Fitting a nanobody to the antitoxin HigA

A surface of exposed hydrocarbon with charged groups around it poses a double problem. A binder has to cover the nonpolar part closely enough to displace water, while leaving each polar group a partner or a way out to solvent. The site considered here, on the addiction module antidote protein HigA from Pseudomonadota, is of this kind, with methionine, phenylalanine, leucine and proline lying near lysine and glutamate. Structures and outcomes alike are computed, not measured, and each ranking reflects how a predicted interface is judged.

The target sequence is: MKNLEALHPGMVLKTMFLEPLKLSVYRVAKDIHVPQTRLSQIIAGERAITPDTALRLSKYFGLEEIFWLELQAVYDLAKQKALMKEELDAIQPFQPKNL

The starting nanobody is: QVQLVESVGGLVQPGDSLRLSCAASGPNFSDYTMAWFRQVPGKEREFVSHINPDGSANYADSVEGRFTISRDSAKRTVYLQMNTLAPEDTAAYYCAALRIRRRKGGRPRLNLSWGQGTLVTVSS

The two are predicted to dock like this:
Amino acid sequence: MKNLEALHPGMVLKTMFLEPLKLSVYRVAKDIHVPQTRLSQIIAGERAITPDTALRLSKYFGLEEIFWLELQAVYDLAKQKALMKEELDAIQPFQPKNL
Amino acid sequence: QVQLVESVGGLVQPGDSLRLSCAASGPNFSDYTMAWFRQVPGKEREFVSHINPDGSANYADSVEGRFTISRDSAKRTVYLQMNTLAPEDTAAYYCAALRIRRRKGGRPRLNLSWGQGTLVTVSS
């Protein structure tokens, strides 16, 4: 099954974790030992989830280590594809007969 | 690991109502936080509503008062009742589930699962 494309990872963090679990950004930032502004920016869609933050959040919420990086990668790829569609369309797939 | 299946959406006229359902397969449905998101082509996805295990719910401002989320634990199903539909509600609607996984002797784990989406079109 395909993940939801273009879904901002910060929206998932806010609406599926913080709000349902009644956790503040302050509480989570304190508990995972990162600056509050890092989480605020992620939730606002202004900052990407890096591997460091992903591991901390996955540990904190009891998720698989790759959880947040997959969400971030899908979002990043969707955004990048929109930006470079013409360039990608110009690339021809490798032809096996040239091995 | 949990599979989510949304009902068939539909084509309706402004002012109509439509009810979406999302069936979840898997144990411990009563521990799920269930949610709906939607996406208009060319726009970022947006939160619509969620319902917690204790039955409390929250709504996006754009749908509050018109949409109602509910759940039926016996049927392992979450519903989105959409009233007073407008063209602005046209979107692909996605069901999502947050679940606590418990294992004997292990730490509890949280999982997030998504449905495939279903199209709702509101036009005259």

Residues are numbered sequentially along each chain, not by an antibody convention. In the starting model, the binder's Ala35, Phe37, Ala96, Leu98 and Leu112 gather around target Met16, while its Thr33, His50 and Asn52 meet target Pro20. Each round alters the running best, which is initially this design.

Round 1 makes Pro108Gly/Leu110Ala in the binder's CDR3 loop, and the ranking stays about level. Pro108 only grazes target Gly62, and glycine makes no lasting contact. Leu110 lies against target Phe17, Phe61 and Leu63; alanine keeps Leu63 and forms a backbone hydrogen bond with Gly62. Binder Arg109 also picks up target Glu64. Gains may offset losses, and the starting design stays.

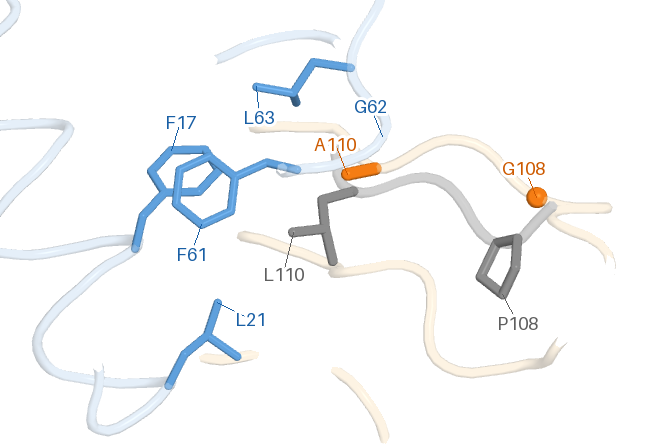
Pro108Gly/Leu110Ala near target Phe17, Phe61, Gly62 and Leu63, with old side chains gray, new ones orange and target residues blue. The close-ups each come from a single predicted structure, whose polar contacts are dashed; the description keeps to bonds found in a majority of the models.

Round 2 tries Leu110Ala alone, and it too ranks about the same. Alanine touches target Phe17 and Leu63, loses Phe61, and again bonds to the Gly62 backbone. That bond may compensate for the smaller nonpolar surface. The replacement is not kept.

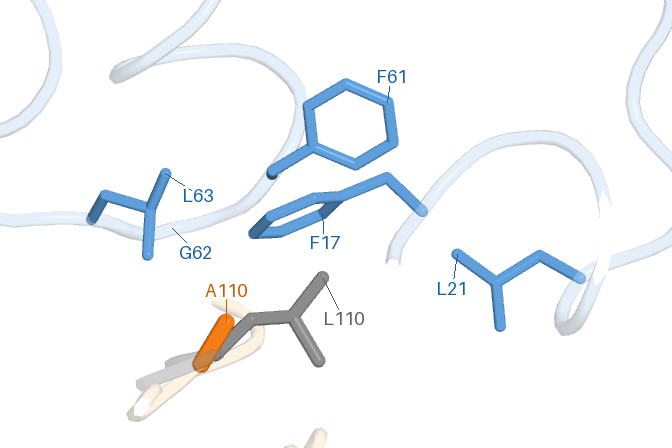
Leu110Ala beside target Phe17, Phe61, Gly62 and Leu63.

In round 3, Ala96Gly ranks worse. This CDR3 alanine rests its methyl group on target Met16, and without it the model cannot place the binder with confidence. Glycine removes nonpolar surface and loosens the backbone, and either could matter.

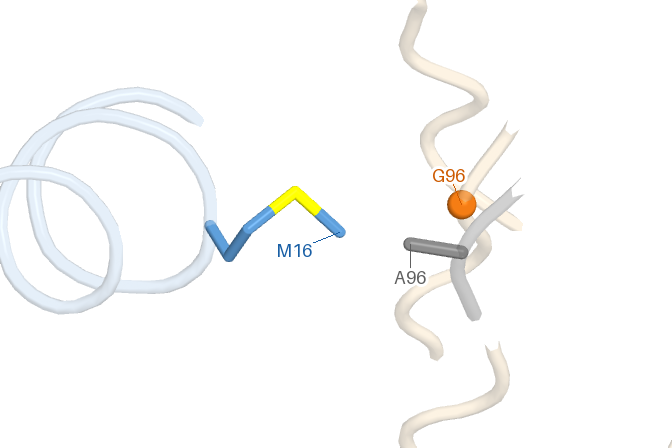
Ala96Gly next to target Met16.

Pro108Ser, in round 4, also ranks worse. The proline's faint contact with target Gly62 gives way to an uncertain complex. The contacts do not explain this, especially as glycine was tolerated here alongside Leu110Ala.

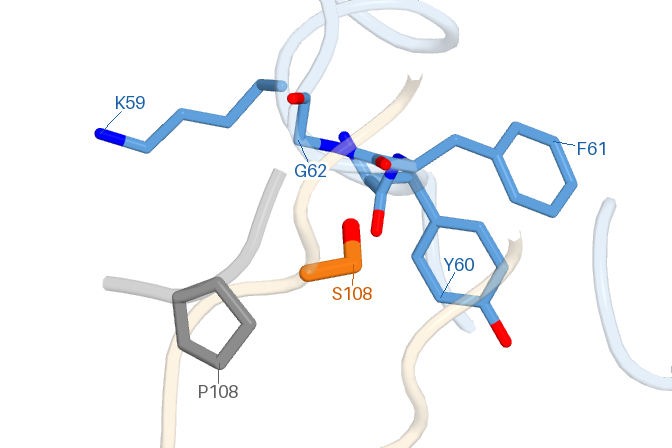
Pro108Ser laid onto the earlier design's pose, near target Lys59, Tyr60, Phe61 and Gly62.

Round 5 brings Arg109Tyr and a worse ranking. The CDR3 arginine lies against target Gly62, whereas the tyrosine variant has no reliable placement. A rigid ring may suit this target loop less well than a flexible, charged chain.

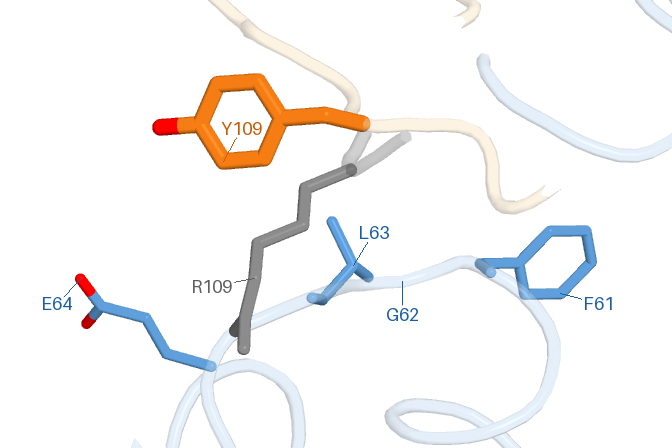
Arg109Tyr beside target Phe61, Gly62, Leu63 and Glu64.

Round 6 combines Ser56Glu/Ala96Tyr, and the pair ranks worse. Beforehand, Ser56 in CDR2 just brushes target Lys22 and Ala96 touches Met16; afterwards the docking is uncertain. Crowding by the large tyrosine is plausible, but this round cannot separate the replacements.

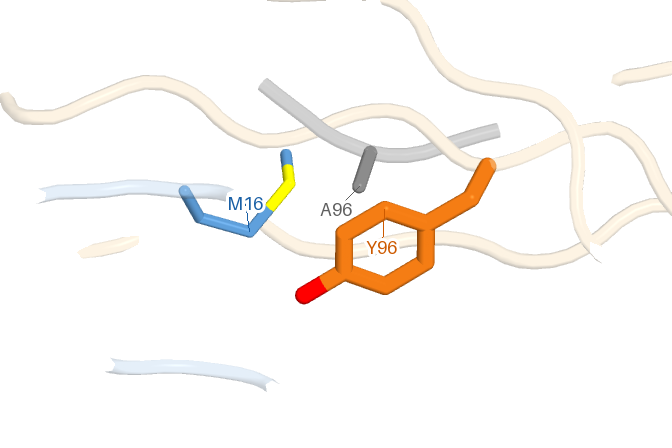
Ala96Tyr next to target Met16.

With Ala35Ile, round 7 ranks worse. This CDR1 alanine also contacts target Met16, and no dependable arrangement emerges with isoleucine. Although both are nonpolar, the branched chain probably needs room that the methionine occupies. The running best is still the starting design.

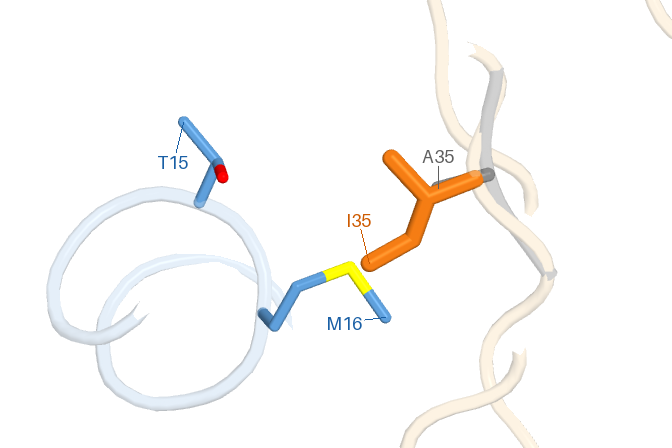
Ala35Ile laid onto the earlier design's pose, near target Thr15 and Met16.

Round 8 makes Leu110Met, which ranks better and becomes the running best. Methionine retains leucine's contacts with target Phe17, Phe61 and Leu63, reaches Leu21 as well, and forms the backbone hydrogen bond with Gly62. Alanine made that bond without improving the ranking, so the likely advantage is having it together with a well-filled nonpolar patch. A long, unbranched side chain can bend to follow such a surface.

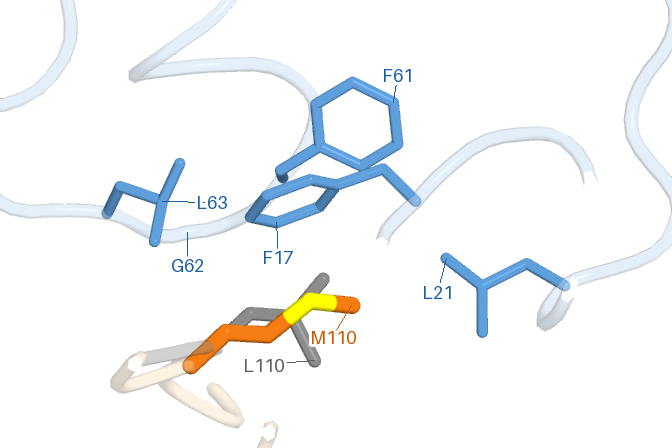
Leu110Met among target Phe17, Leu21, Phe61, Gly62 and Leu63.

Asn58Ile ranks worse in round 9 and is dropped. The CDR2 asparagine scarcely meets target Glu19, while isoleucine presses against it. More contact need not help: hydrocarbon may screen the carboxylate from water while offering no hydrogen bond in return.

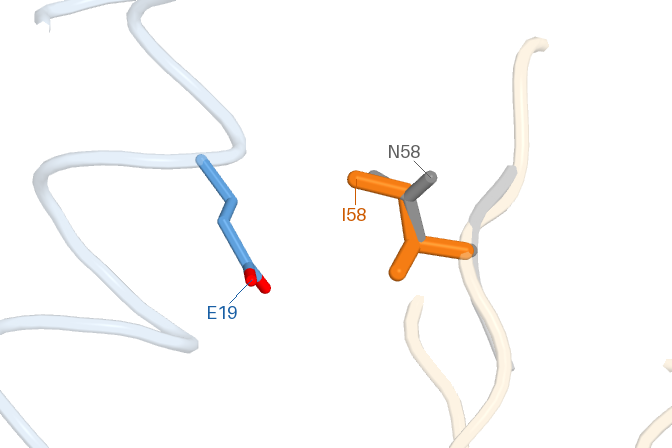
Asn58Ile beside target Glu19.

In round 10, Leu112Trp ranks far worse. In the running best this CDR3 leucine sits against target Met16 and Phe67, but with tryptophan the model finds no convincing complex. The indole is probably too bulky for the space.

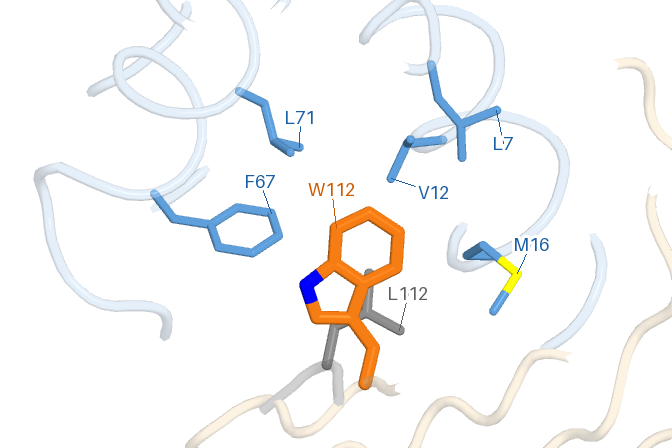
Leu112Trp near target Leu7, Val12, Met16, Phe67 and Leu71.

Round 11 pairs Thr33Val/Ser56Glu, and the design ranks better. At CDR1 position 33, valine keeps threonine's contact with target Pro20, exchanging a hydroxyl for a methyl beside the nonpolar ring. Glu56 turns serine's marginal contact with target Lys22 into a salt bridge, and binder Asn52 gains a hydrogen bond to the Pro20 backbone. Both replacements make chemical sense and are carried forward, though neither can be credited alone. Glu56's presence here also points to the tyrosine as the likelier problem in round 6.

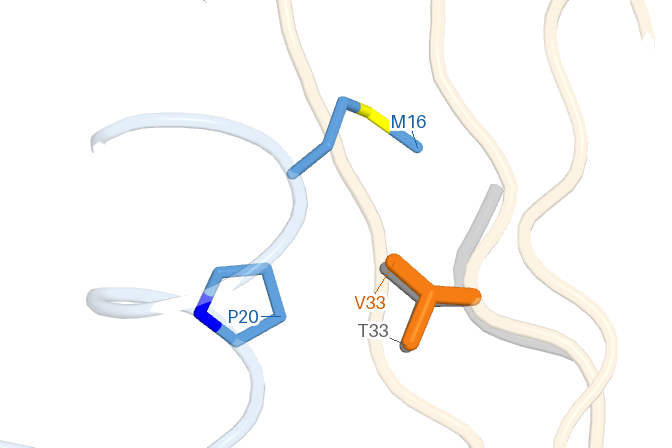
Thr33Val near target Met16 and Pro20.

Round 12 introduces Asn28Gly/Asn52Pro/Arg102Trp, which ranks better and becomes the running best. Positions 28 in CDR1 and 102 in CDR3 have no persistent target contact before or after. In CDR2, Pro52 stays against target Pro20 but gives up asparagine's hydrogen bond. The contacts do not account for the gain; altered loop shape is possible, and the contributions cannot be separated.

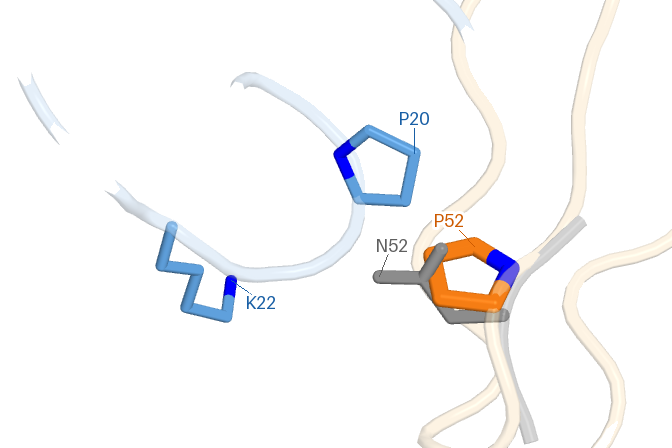
Asn52Pro near target Pro20 and Lys22.

Val33Ile, in round 13, leaves the ranking essentially unchanged. Isoleucine keeps the contact with target Pro20 and extends to Leu21. There appears to be room for the extra carbon but little reward for it, so valine stays.

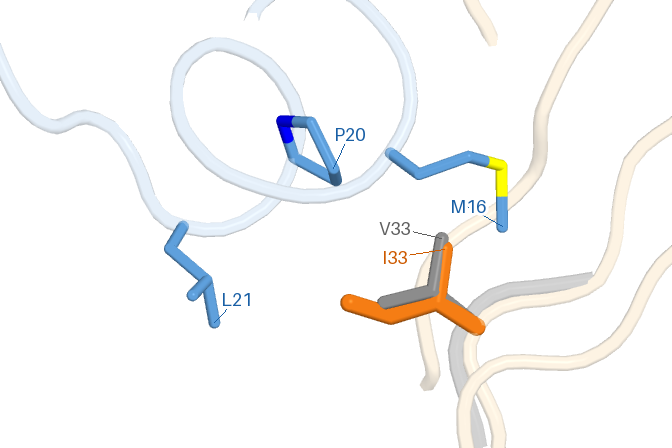
Val33Ile near target Met16, Pro20 and Leu21.

Round 14 tries Ala96Leu, and it ranks far worse. Alanine now only skims target Met16, yet with leucine the binder has no trustworthy placement. Light contact need not mean spare room. Taken with the glycine and tyrosine variants, this suggests that the position suits about a methyl group, whether for the interface or for the nanobody's own fold.

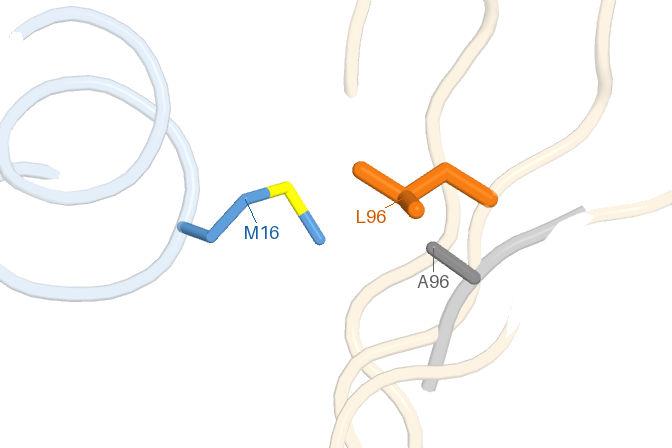
Ala96Leu next to target Met16.

In round 15, Pro52Val ranks about level. Valine touches target Pro20 as proline does. Elsewhere, binder Phe37 gains target Leu7, while binder His50 loses target Glu19 and binder Asp54 loses its salt bridge to Lys22. Either compact nonpolar residue seems acceptable, and proline is retained.

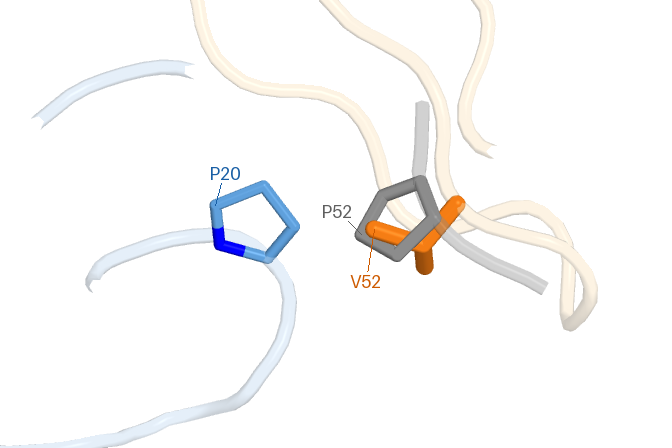
Pro52Val beside target Pro20.

Round 16 makes Pro108Ile/Met110Asp/Leu112Val, which ranks far worse. In the running best, Pro108 grazes target Phe61 and Gly62, Met110 covers Phe17, Leu21 and Phe61 while bonding to the Gly62 backbone, and Leu112 meets Met16 and Phe67. The variant cannot be docked with confidence. Burying aspartate in a nonpolar patch should be costly, and valine may fall short of leucine's partners, but no single replacement can be blamed.

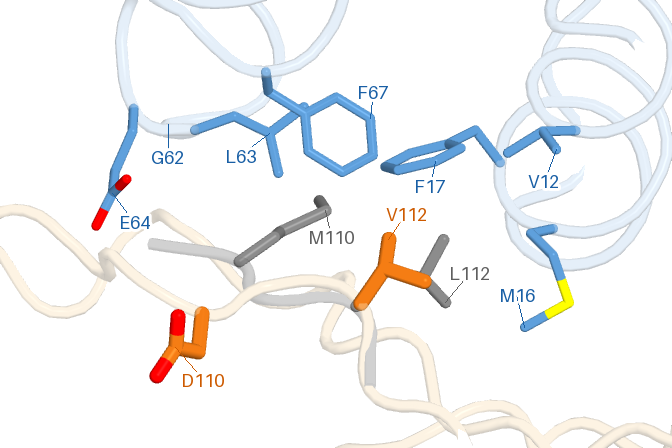
Met110Asp/Leu112Val laid onto the earlier design's pose, near target Met16, Phe17, Gly62, Leu63 and Phe67.

The best design overall is that of round 12, carrying Asn28Gly/Thr33Val/Asn52Pro/Ser56Glu/Arg102Trp/Leu110Met. It ranks far better than the start, and its interface is predicted with confidence.

Its sequence is: QVQLVESVGGLVQPGDSLRLSCAASGPGFSDYVMAWFRQVPGKEREFVSHIPPDGEANYADSVEGRFTISRDSAKRTVYLQMNTLAPEDTAAYYCAALRIRWRKGGRPRMNLSWGQGTLVTVSS

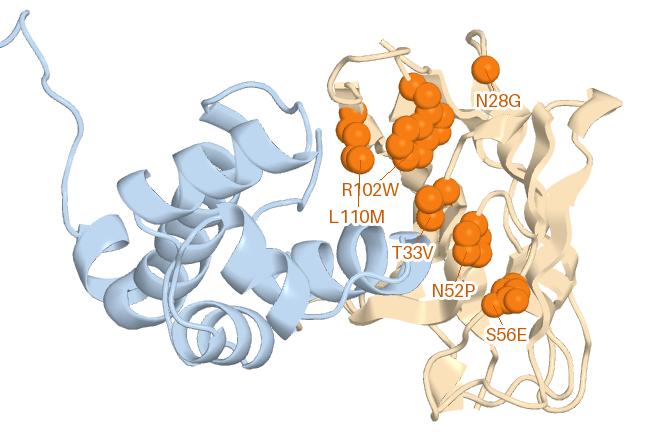
The whole final complex, with the target pale blue, the binder pale orange and side chains that differ from the start as orange spheres.

The predictions favor a binder that fits closely around target Met16, with alanine at binder positions 35 and 96, leucine at 112, and Phe37 and Leu98 completing the enclosure. At position 110 they favor methionine, spread over target Phe17, Leu21 and Phe61 with its backbone bonded to Gly62. Compact nonpolar residues at 33 and 52 suit target Pro20, and the acidic Asp54 and Glu56 pair with target Lys22, although these choices entered in combination or were there from the start. Binder His50 and the framework residues Glu44, Arg45, Phe47 and Trp114 supply further modelled contacts that no round tests.

The predictions argue against extra bulk at 35, 96 or 112, glycine at 96, serine at 108, tyrosine at 109 and isoleucine at 58 against target Glu19, and less certainly against a charge at 110. They favor side chains sized to the nonpolar center, with polar partners around its rim.